The target was a gamma-butyrobetaine hydroxylase-like N-terminal domain-containing protein from Acidithiobacillales, possibly a single domain of it. Its site consisted mainly of strands and adjoining loops.

Target sequence: MSDPRTQPLEIRPLMISRVMEVDWADGHTSRLTFEHLRVECPCAECKGHTPDQAQIVTGKEHVSVVEVVPVGHYAVQLHFSDGHNTGIFTWEYLRRLDAE

Starting antibody Fv: VH: QVQLVQSGAEVKKPGSSVKVSCKASGGDLLDYAVSWVRQAPGQGLEYLGWIEFYSGKTKYNEKFKGRVTITADKSTSTAYMELSSLRSEDTAVYYCARGAITISGNLAIDYWGQGTMVTVSS VL: DVVMTQSPLSLPVTLGQPASISCRSSQSLLYSFGLNLLYWFQQRPGQSPRRLIYKASNRDSGVPDRFSGSGSGTDFTLKISRVEAEDVGVYYCMQNIQDPYTFGQGTKLEIK

Predicted structure:
Amino acid sequence: MSDPRTQPLEIRPLMISRVMEVDWADGHTSRLTFEHLRVECPCAECKGHTPDQAQIVTGKEHVSVVEVVPVGHYAVQLHFSDGHNTGIFTWEYLRRLDAE
Amino acid sequence: QVQLVQSGAEVKKPGSSVKVSCKASGGDLLDYAVSWVRQAPGQGLEYLGWIEFYSGKTKYNEKFKGRVTITADKSTSTAYMELSSLRSEDTAVYYCARGAITISGNLAIDYWGQGTMVTVSS
Amino acid sequence: DVVMTQSPLSLPVTLGQPASISCRSSQSLLYSFGLNLLYWFQQRPGQSPRRLIYKASNRDSGVPDRFSGSGSGTDFTLKISRVEAEDVGVYYCMQNIQDPYTFGQGTKLEIK
């Protein structure tokens, strides 16, 4: 049985509020700022493959999510206004970012 | 909660134009889009188009292309729909409705205005 | 255009009995993540439409649990487990998988 806490029902990139909202099947709505998503991008360029390789991403206060691309049934690829588009955000990762 | 308040009923002659307003209260439309839907007397619902409030981007039902213009005024949180070259078959209640743009680029319509009756007669 | 076909178009029901409304689309409404871009609206006499169900099976806030939606792909159903007097009105399905968004013809629910 799928975990309703990580089953998305709706994803809304809100350009003025600069947040991405996700409605989950458990009734919770995550609100993740575009900046937070960009700073915490999980791709190899930003996080590396080990903790030592992680980059600290700064200066992204004005970055927007300009496109959200489905990846299989488990994630989205976010395209940012600064041209960064290599991060794959799983549902579990998005839900975890909401808790931080 | 957000409410959508539309302008009052209008009686128009064939060949003229009508402009219906839709104002948000109790919230804003900046992160949202406004759709327009009409309903002829005793008939079903017919989609006209939408405008994304932030960008001014519009999408029109091709059936009405060239006759429908949808605009937005950010300062007053008001959307407008203008229908030109009116015909008797344009007699209908015109509704505005709000929805957020979702990941598929579509609108999750959630709130509707009270409707505006437009009567087109000689 | 995606054609949405409802049946029945007229639905007389005895109070307290179940009601079922079918909606079929000319194309699949299945989007990513197993989501169906199918919505149900209720229009009570003299009122604006109200959204009841989104993404085929999810009740909106404030919608009684006697309403349920089901289906996937091209075939969808709205059920009312026990019809009440306040349920009188016209029910529309709508797709938003592609422009223009289109509605079914409507199903008029009446009390016998």
């Amino acid at each position: 049985m799928s975990d309703p806490r990580t089953q998305p029902l709706e994803i809304r990139p809100l350009m003025i509020s600069r947040v991405m909202e996700v409605d989950w099947a458990d009734g919770h709505t995550s609100r993740l700022t575009f900046e937070h998503l960009r700073v915490e991008c999980p791709c190899a360029e930003c996080k590396g493959h080990t903790p030592d390789q992680a980059q600290i991403v700064t200066g992204k206060e004005h970055v927007s999510v300009v496109e959200v691309v489905p990846v299989g049934h488990y994630a989205v690829q976010l395209h940012f206004s600064d041209g960064h588009n290599t991060g794959i955000f799983t549902w579990e990762y998005l839900r975890r970012l909401d808790a931080e | 909660q957000v409410q959508l308040v539309q302008s009052g009923a209008e009686v128009k002659k064939p060949g003229s134009s009508v402009k219906v307003s839709c104002k948000a209260s109790g919230g804003d439309l900046l992160d949202y889009a406004v759709s327009w839907v009409r309903q002829a007397p005793g008939q079903g619902l017919e989609y006209l188009g939408w405008i994304e409030f932030y960008s001014g981007k519009t999408k029109y039902n091709e059936k009405f292309k060239g006759r429908v213009t949808i605009t937005a005024d950010k300062s007053t949180s008001t959307a407008y729909m203008e229908l030109s070259s009116l015909r008797s078959e344009d007699t209908a209640v015109y509704y505005c409705a709000r929805g957020a743009i979702t990941i598929s680029g579509n609108l999750a319509i959630d709130y509707w205005g009270q409707g505006t009756m437009v009567t087109v007669s000689s | 255009d995606v054609v949405m076909t409802q049946s029945p178009l007229s639905l007389p029901v005895t109070l307290g009995q179940p009601a079922s409304i079918s909606c079929r689309s000319s194309q699949s409404l299945l989007y990513s993540f197993g989501l169906n871009l199918l919505y149900w609206f209720q229009q009570r006499p003299g009122q604006s439409p109200r959204r009841l169900i989104y993404k085929a099976s999810n009740r909106d806030s404030g919608v009684p649990d006697r309403f349920s939606g089901s289906g996937s792909g091209t075939d969808f159903t709205l059920k009312i487990s026990r019809v009440e007097a306040e349920d009188v009105g016209v029910y529309y399905c709508m797709q938003n998988i592609q422009d223009p968004y289109t509605f079914g013809q409507g199903t008029k629910l009446e009390i016998k």

All structures and effects on binding are a prediction model's estimates, and none was measured. Numbering is sequential along each chain. Antibody residues are marked heavy or light, and unmarked residues belong to the target.

In the starting model, heavy D31 (CDR-H1) hydrogen-bonded to S17 and the backbone of M15, I16 and S17, while heavy L30 and heavy Y54 (CDR-H2) flanked I16. CDR-H3 lay along the strand from E10 to R12. The light chain covered L9 and P70 and formed a salt bridge from light K55 to E10.

Mutant 1, heavy L30→I/light F33→V/light L35→R/light N58→L, was compared with the starting design, and its predicted binding was judged far worse. Heavy L30 had rested against I16, light F33 (CDR-L1) against P70, H73 and W91, and the other two residues against L9. The mutant could not be placed reliably, but losing an aromatic ring and adding a charge beside a leucine were plausible costs.

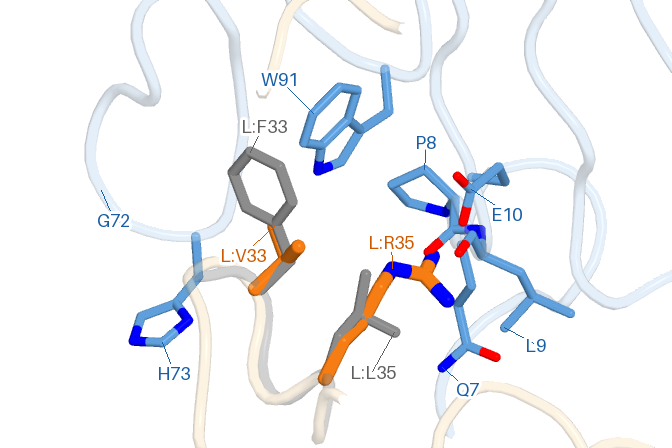
Light F33→V/light L35→R, laid onto the earlier pose near L9, H73 and W91, with old side chains gray, new ones orange and target residues blue. These views use one predicted model apiece and draw its polar contacts as dashes; the text counts only contacts that most of the models share.

For mutant 2, heavy L30→I/heavy Y54→Q/heavy A108→L/light N58→L, predicted affinity fell sharply, and no dependable pose emerged. Glutamine may have covered M15 and I16 less well than the ring of heavy Y54, and leucine may have crowded E10, which heavy A108 had only grazed.

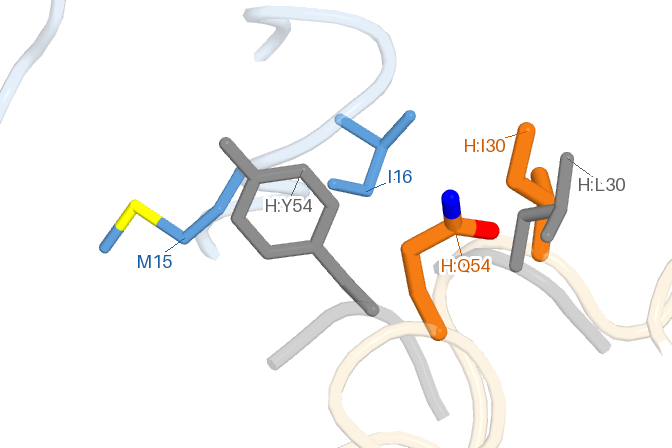
Heavy Y54→Q/heavy L30→I beside M15 and I16.

Modelling placed mutant 3, heavy T102→Y/heavy I103→V/light Y31→K/light G34→A, far below the starting design. In CDR-H3, heavy T102 had contacted E10, and heavy I103 had lain against I11 and V68; both light residues were peripheral. The new contacts were uncertain, although the shorter valine may have reached the hydrophobic surface less well.

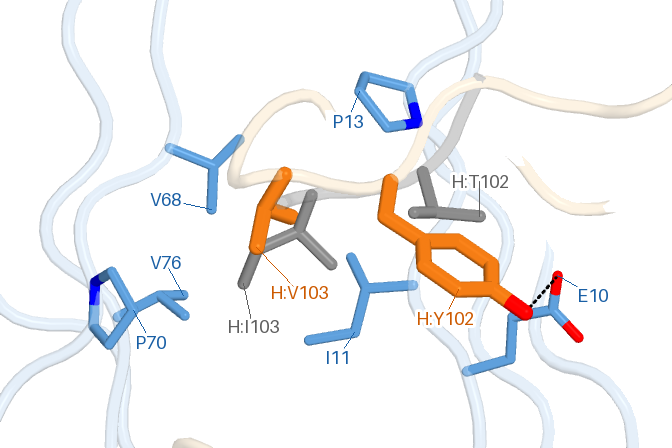
Heavy I103→V/heavy T102→Y with E10, I11, P13 and V68.

Mutant 4, heavy L30→V/heavy Y54→L/heavy T102→F/heavy I103→Y, was expected to weaken the complex greatly. It shrank both side chains flanking I16 and put two aromatic rings where CDR-H3 had met E10 and I11. Lost coverage and crowding were both possible, and without a reliable pose they could not be distinguished.

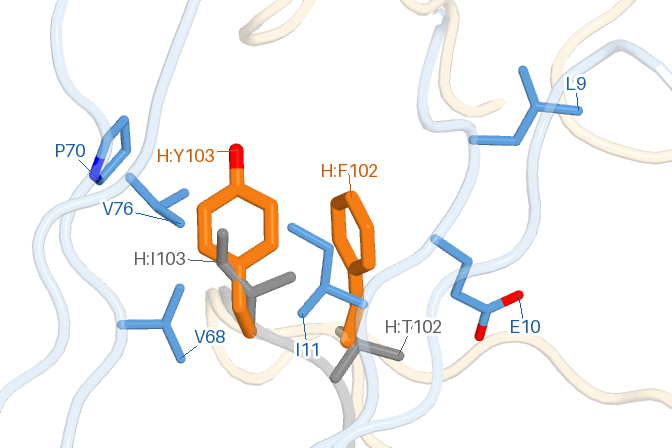
Heavy I103→Y/heavy T102→F with E10, I11 and V68.

The predicted binding of mutant 5, heavy T102→L/heavy N106→R, was judged better, and it became the best design so far. Where threonine had contacted only E10, heavy L102 reached both E10 and R12, presumably lying across the aliphatic stems of these charged residues. Heavy 106 made no steady contact in either form, though an indirect contribution remained possible. Light G34 gained a backbone hydrogen bond to H73, while heavy I103 lost its backbone bond with I11.

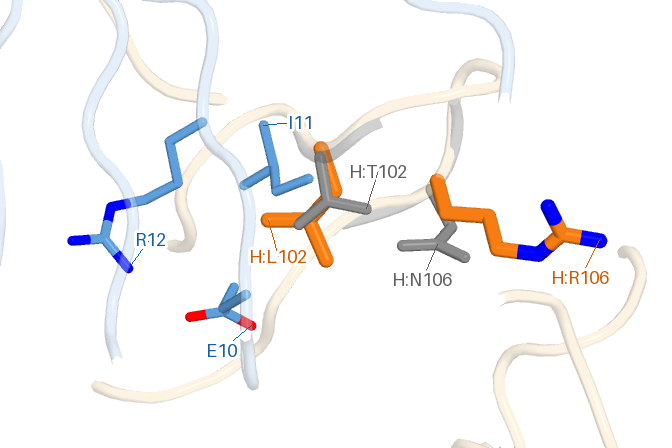
Heavy T102→L/heavy N106→R with E10, I11 and R12.

For mutant 6, heavy D31→K/heavy Y54→F/light Y31→R/light F33→V, computed affinity dropped far below that of mutant 5, and the pose was unresolved. Lysine could not accept the hydrogen bonds that aspartate can take from a loop such as M15 to S17. Valine probably also gave up much of the contact that light F33 now made with I11, P70, V76 and W91.

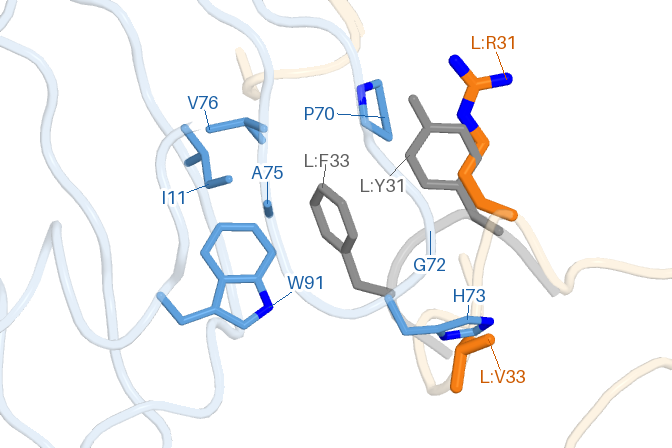
Light F33→V/light Y31→R, laid onto the earlier pose near I11, P70, V76 and W91.

Prediction put mutant 7, heavy D31→N/heavy I103→L, far below the best design so far, with no trustworthy placement. Both changes preserved size. Neutral asparagine may have held the M15 to S17 loop less firmly than a carboxylate, or the different branching of leucine may have fitted poorly where isoleucine had met I11, P13 and V68.

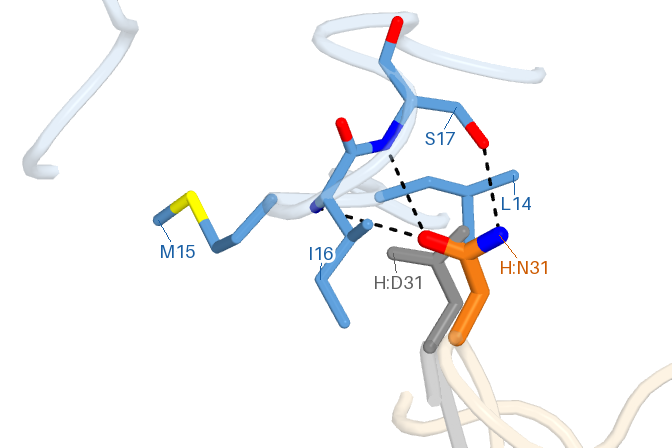
Heavy D31→N beside L14, M15, I16 and S17.

Mutant 8, heavy D31→N/heavy L102→I/heavy I103→L/light F33→Y, was expected to destabilize the complex severely and gave no clear pose. It repeated the preceding pair, reshaped the side chain over E10 and R12, and added a hydroxyl near P70 and W91. Because that pair had already fared badly, little could be inferred about the additions.

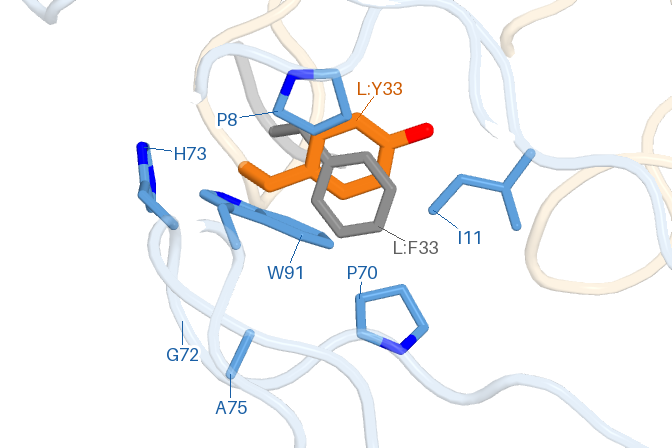
Light F33→Y with I11, P70, H73 and W91.

Mutant 9, heavy Y54→D/light L35→V, was judged worse than mutant 5 in predicted binding. The new residues still touched I16 and L9, respectively, but a carboxylate and a shorter branch probably covered these hydrophobic side chains less well. CDR-L1 lost contacts with P70, V76 and H73, while hydrogen bonds appeared between heavy I103 and I11 and between light Y54 and D23.

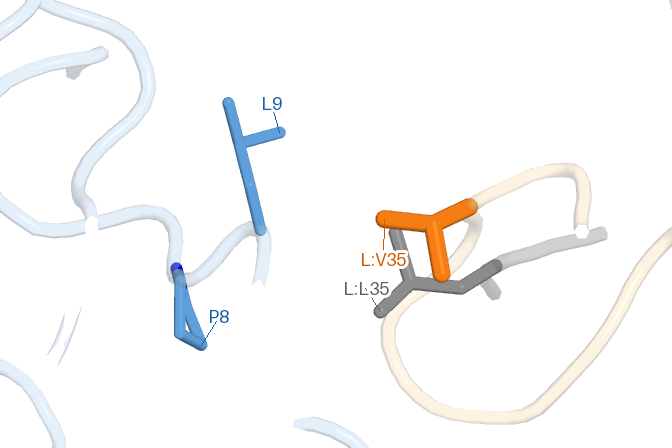
Light L35→V beside P8 and L9.

For mutant 10, heavy I101→L/heavy L102→Y, modelled affinity fell steeply. Heavy I101 had only brushed R12 and P13, whereas heavy L102 had spanned E10 and R12. No pose was secure, as with the earlier mutants carrying a ring at heavy 102, which suggested limited room there, although no ring was tested alone.

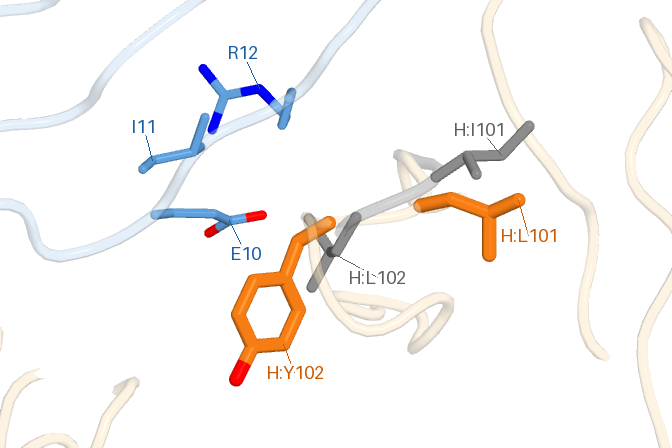
Heavy L102→Y/heavy I101→L with E10, I11 and R12.

Modelling ranked mutant 11, heavy E52→D/heavy A100→G/heavy L102→T/heavy A108→S, far below mutant 5. Heavy T102 no longer reached R12, and heavy G100 kept only a trace of alanine's contact with it, so uncovering that arginine was a possible cause. Heavy S108 gained a hydrogen bond to E10, and heavy 52 still had no steady partner. CDR-L1 lost contacts with I11, P70 and H73.

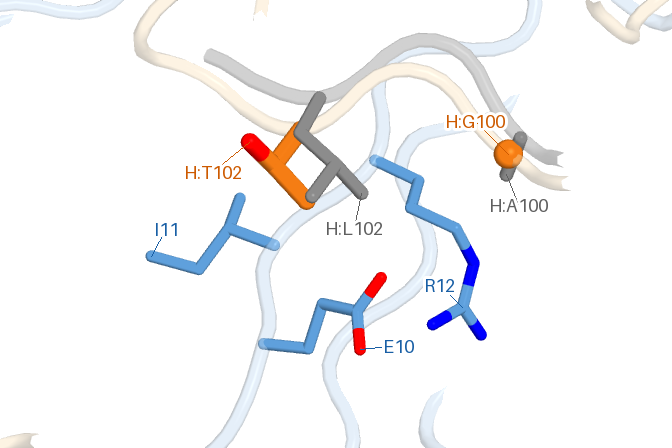
Heavy L102→T/heavy A100→G with E10, I11 and R12.

Mutant 12, heavy L102→N/light K55→N, was expected to weaken the complex. The polar heavy N102 retained E10 but lost R12. In CDR-L2, light N55 kept the hydrogen bond to the L9 backbone but replaced the E10 salt bridge with a hydrogen bond. Either loss could have contributed.

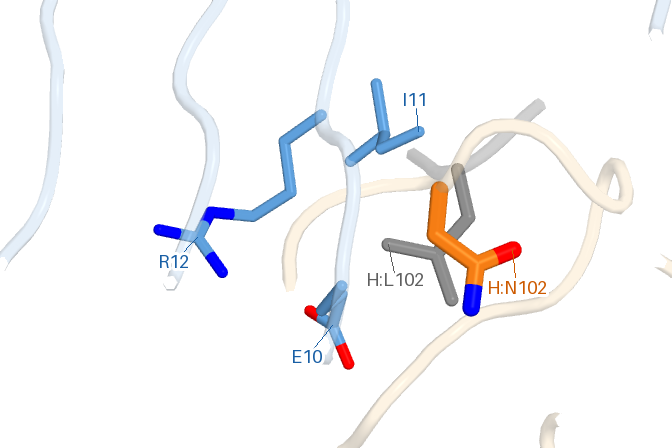
Heavy L102→N with E10, I11 and R12.

The computed binding of mutant 13, heavy L30→W/heavy Y54→I/heavy L102→T/light Y54→R, was judged worse than that of the best design so far. The first two positions kept their contact with I16, but heavy T102 again lost R12. In the framework, light R54 exchanged tyrosine's packing against L9 for salt bridges with E10 and D23, whose benefit may have been offset by repulsion from nearby R12.

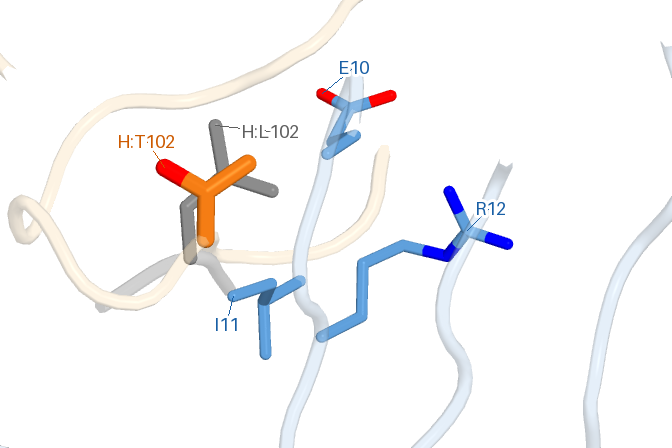
Heavy L102→T with E10, I11 and R12.

For mutant 14, heavy G99→A/heavy A108→S/light S32→L/light D99→E, predicted affinity rose, and all four mutations were carried forward. Heavy S108 hydrogen-bonded to E10, which alanine had scarcely reached, and light L32 offered P70 a larger nonpolar partner than serine had. Either was a plausible source of the gain, as the other two positions made no steady contact. Heavy I103 recovered its backbone bond with I11, light F33 traded I11 and V76 for H73, and light G34 lost its bond to H73.

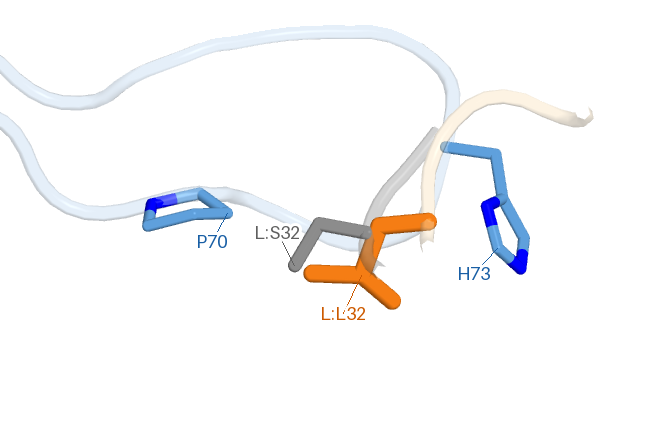
Light S32→L beside P70 and H73.

Prediction placed mutant 15, light L32→S/light K55→F, far below mutant 14. Light S32 left P70 and only skimmed H73. Light F55 lay against L9 and E10 but could supply neither lysine's hydrogen bond nor its salt bridge, probably leaving the E10 carboxylate less well satisfied.

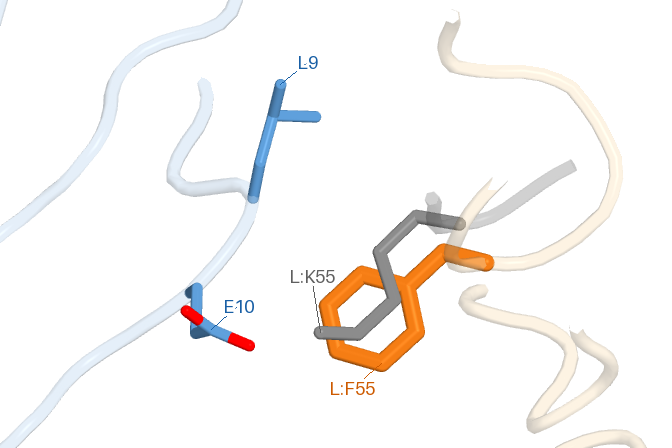
Light K55→F beside L9 and E10.

Mutant 16, heavy L30→V/light F33→T/light G34→H/light L35→R, was expected to weaken the complex markedly. Heavy V30 still met I16, but light T33 kept only H73, losing P70 and W91, and light L32 also left P70. Light R35 exchanged packing against L9 for a hydrogen bond to the P8 backbone, and light H34 touched Q7. These new contacts apparently could not replace the hydrophobic ones of CDR-L1.

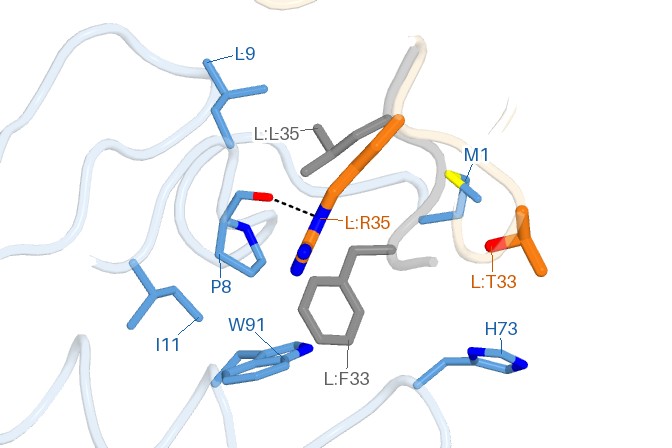
Light F33→T/light L35→R near P8, L9, H73 and W91, with the old binder laid onto the new pose.

Mutant 17, heavy A100→G/heavy I101→V/light L37→D/light D60→A, was judged better than mutant 14 in predicted binding and became the best design so far. The mutated residues' contacts did not explain this: heavy G100 largely released R12, heavy V101 remained marginal, and neither light position steadily touched the target. The loops may have resettled, since heavy Y54 gained M15, light F33 gained I11 and light Y54 gained E10. Meanwhile, light F33 lost H73, and light K55 lost its bond to the L9 backbone.

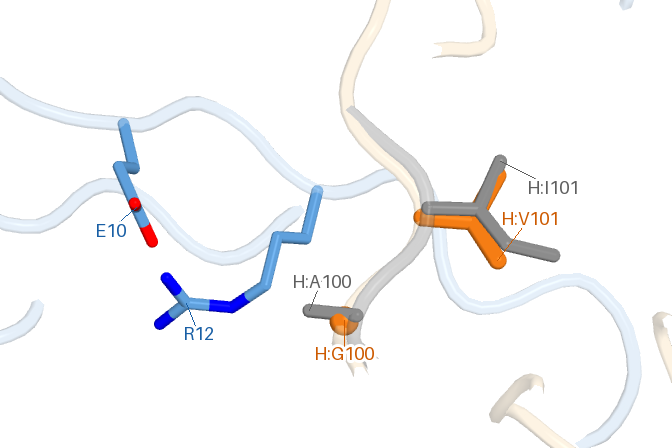
Heavy I101→V/heavy A100→G with E10 and R12.

For mutant 18, heavy E52→D/heavy V101→I, predicted affinity stayed about level, and mutant 17 was retained. Heavy 52 made no steady contact, and either residue at heavy 101 only grazed I11, R12 and P13, which may explain the tolerance. A new hydrogen bond from light Y39 to E10 brought no evident net gain.

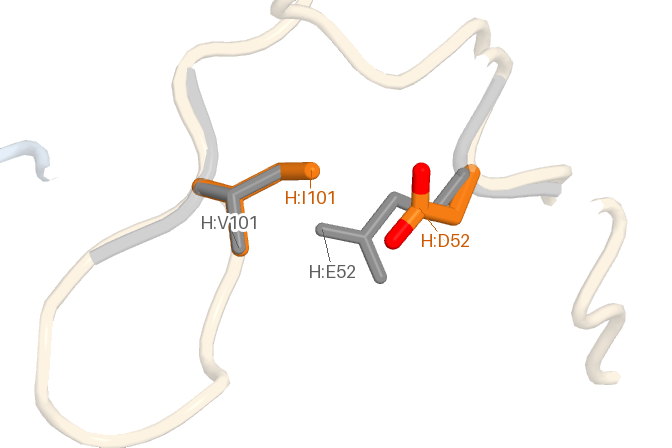
Heavy V101→I/heavy E52→D, with no target residue near enough to be drawn.

Mutant 17 was the best design overall and was predicted to bind far better than the start. It combined the mutations introduced in mutants 5, 14 and 17.

Final sequence: VH: QVQLVQSGAEVKKPGSSVKVSCKASGGDLLDYAVSWVRQAPGQGLEYLGWIEFYSGKTKYNEKFKGRVTITADKSTSTAYMELSSLRSEDTAVYYCARAGVLISGRLSIDYWGQGTMVTVSS VL: DVVMTQSPLSLPVTLGQPASISCRSSQSLLYLFGLNDLYWFQQRPGQSPRRLIYKASNRASGVPDRFSGSGSGTDFTLKISRVEAEDVGVYYCMQNIQEPYTFGQGTKLEIK

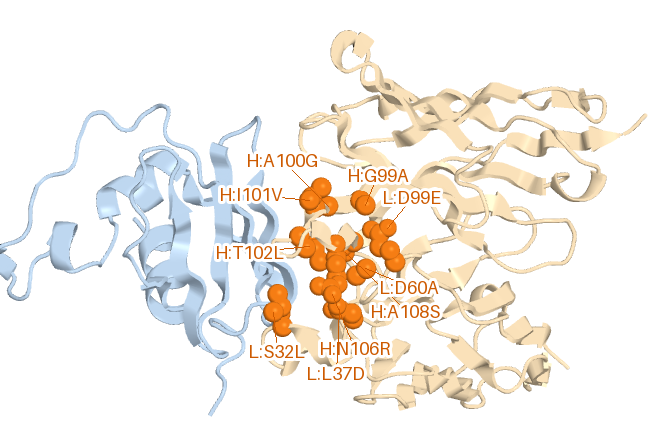
The final complex, with the target pale blue, the antibody pale orange and side chains that differ from the start as orange spheres.

Because mutations were always combined, preferences at single positions remained inferences. On the heavy chain, the predictions favored aspartate at 31 to hydrogen-bond with the M15 to S17 loop, with leucine at 30 and tyrosine at 54 covering I16. Along the target strand, they favored heavy L102 across E10 and R12, heavy I103 against I11, P13 and V68, and a small hydrogen-bond donor, heavy S108, beside E10. On the light chain, they favored hydrophobic coverage: light L32 on P70, the ring of light F33 among I11, P70 and W91, and light L35 and light Y54 around L9. Lysine was also preferred at light 55, although in the final model it lay against L9 without its earlier salt bridge.

The predictions disfavored designs that removed the charge at heavy 31, put aromatic or small polar residues at heavy 102, reshaped heavy I103, shrank light F33, or shortened or charged light L35. Added hydrogen bonds and salt bridges generally did not rescue designs that gave up the main nonpolar contacts.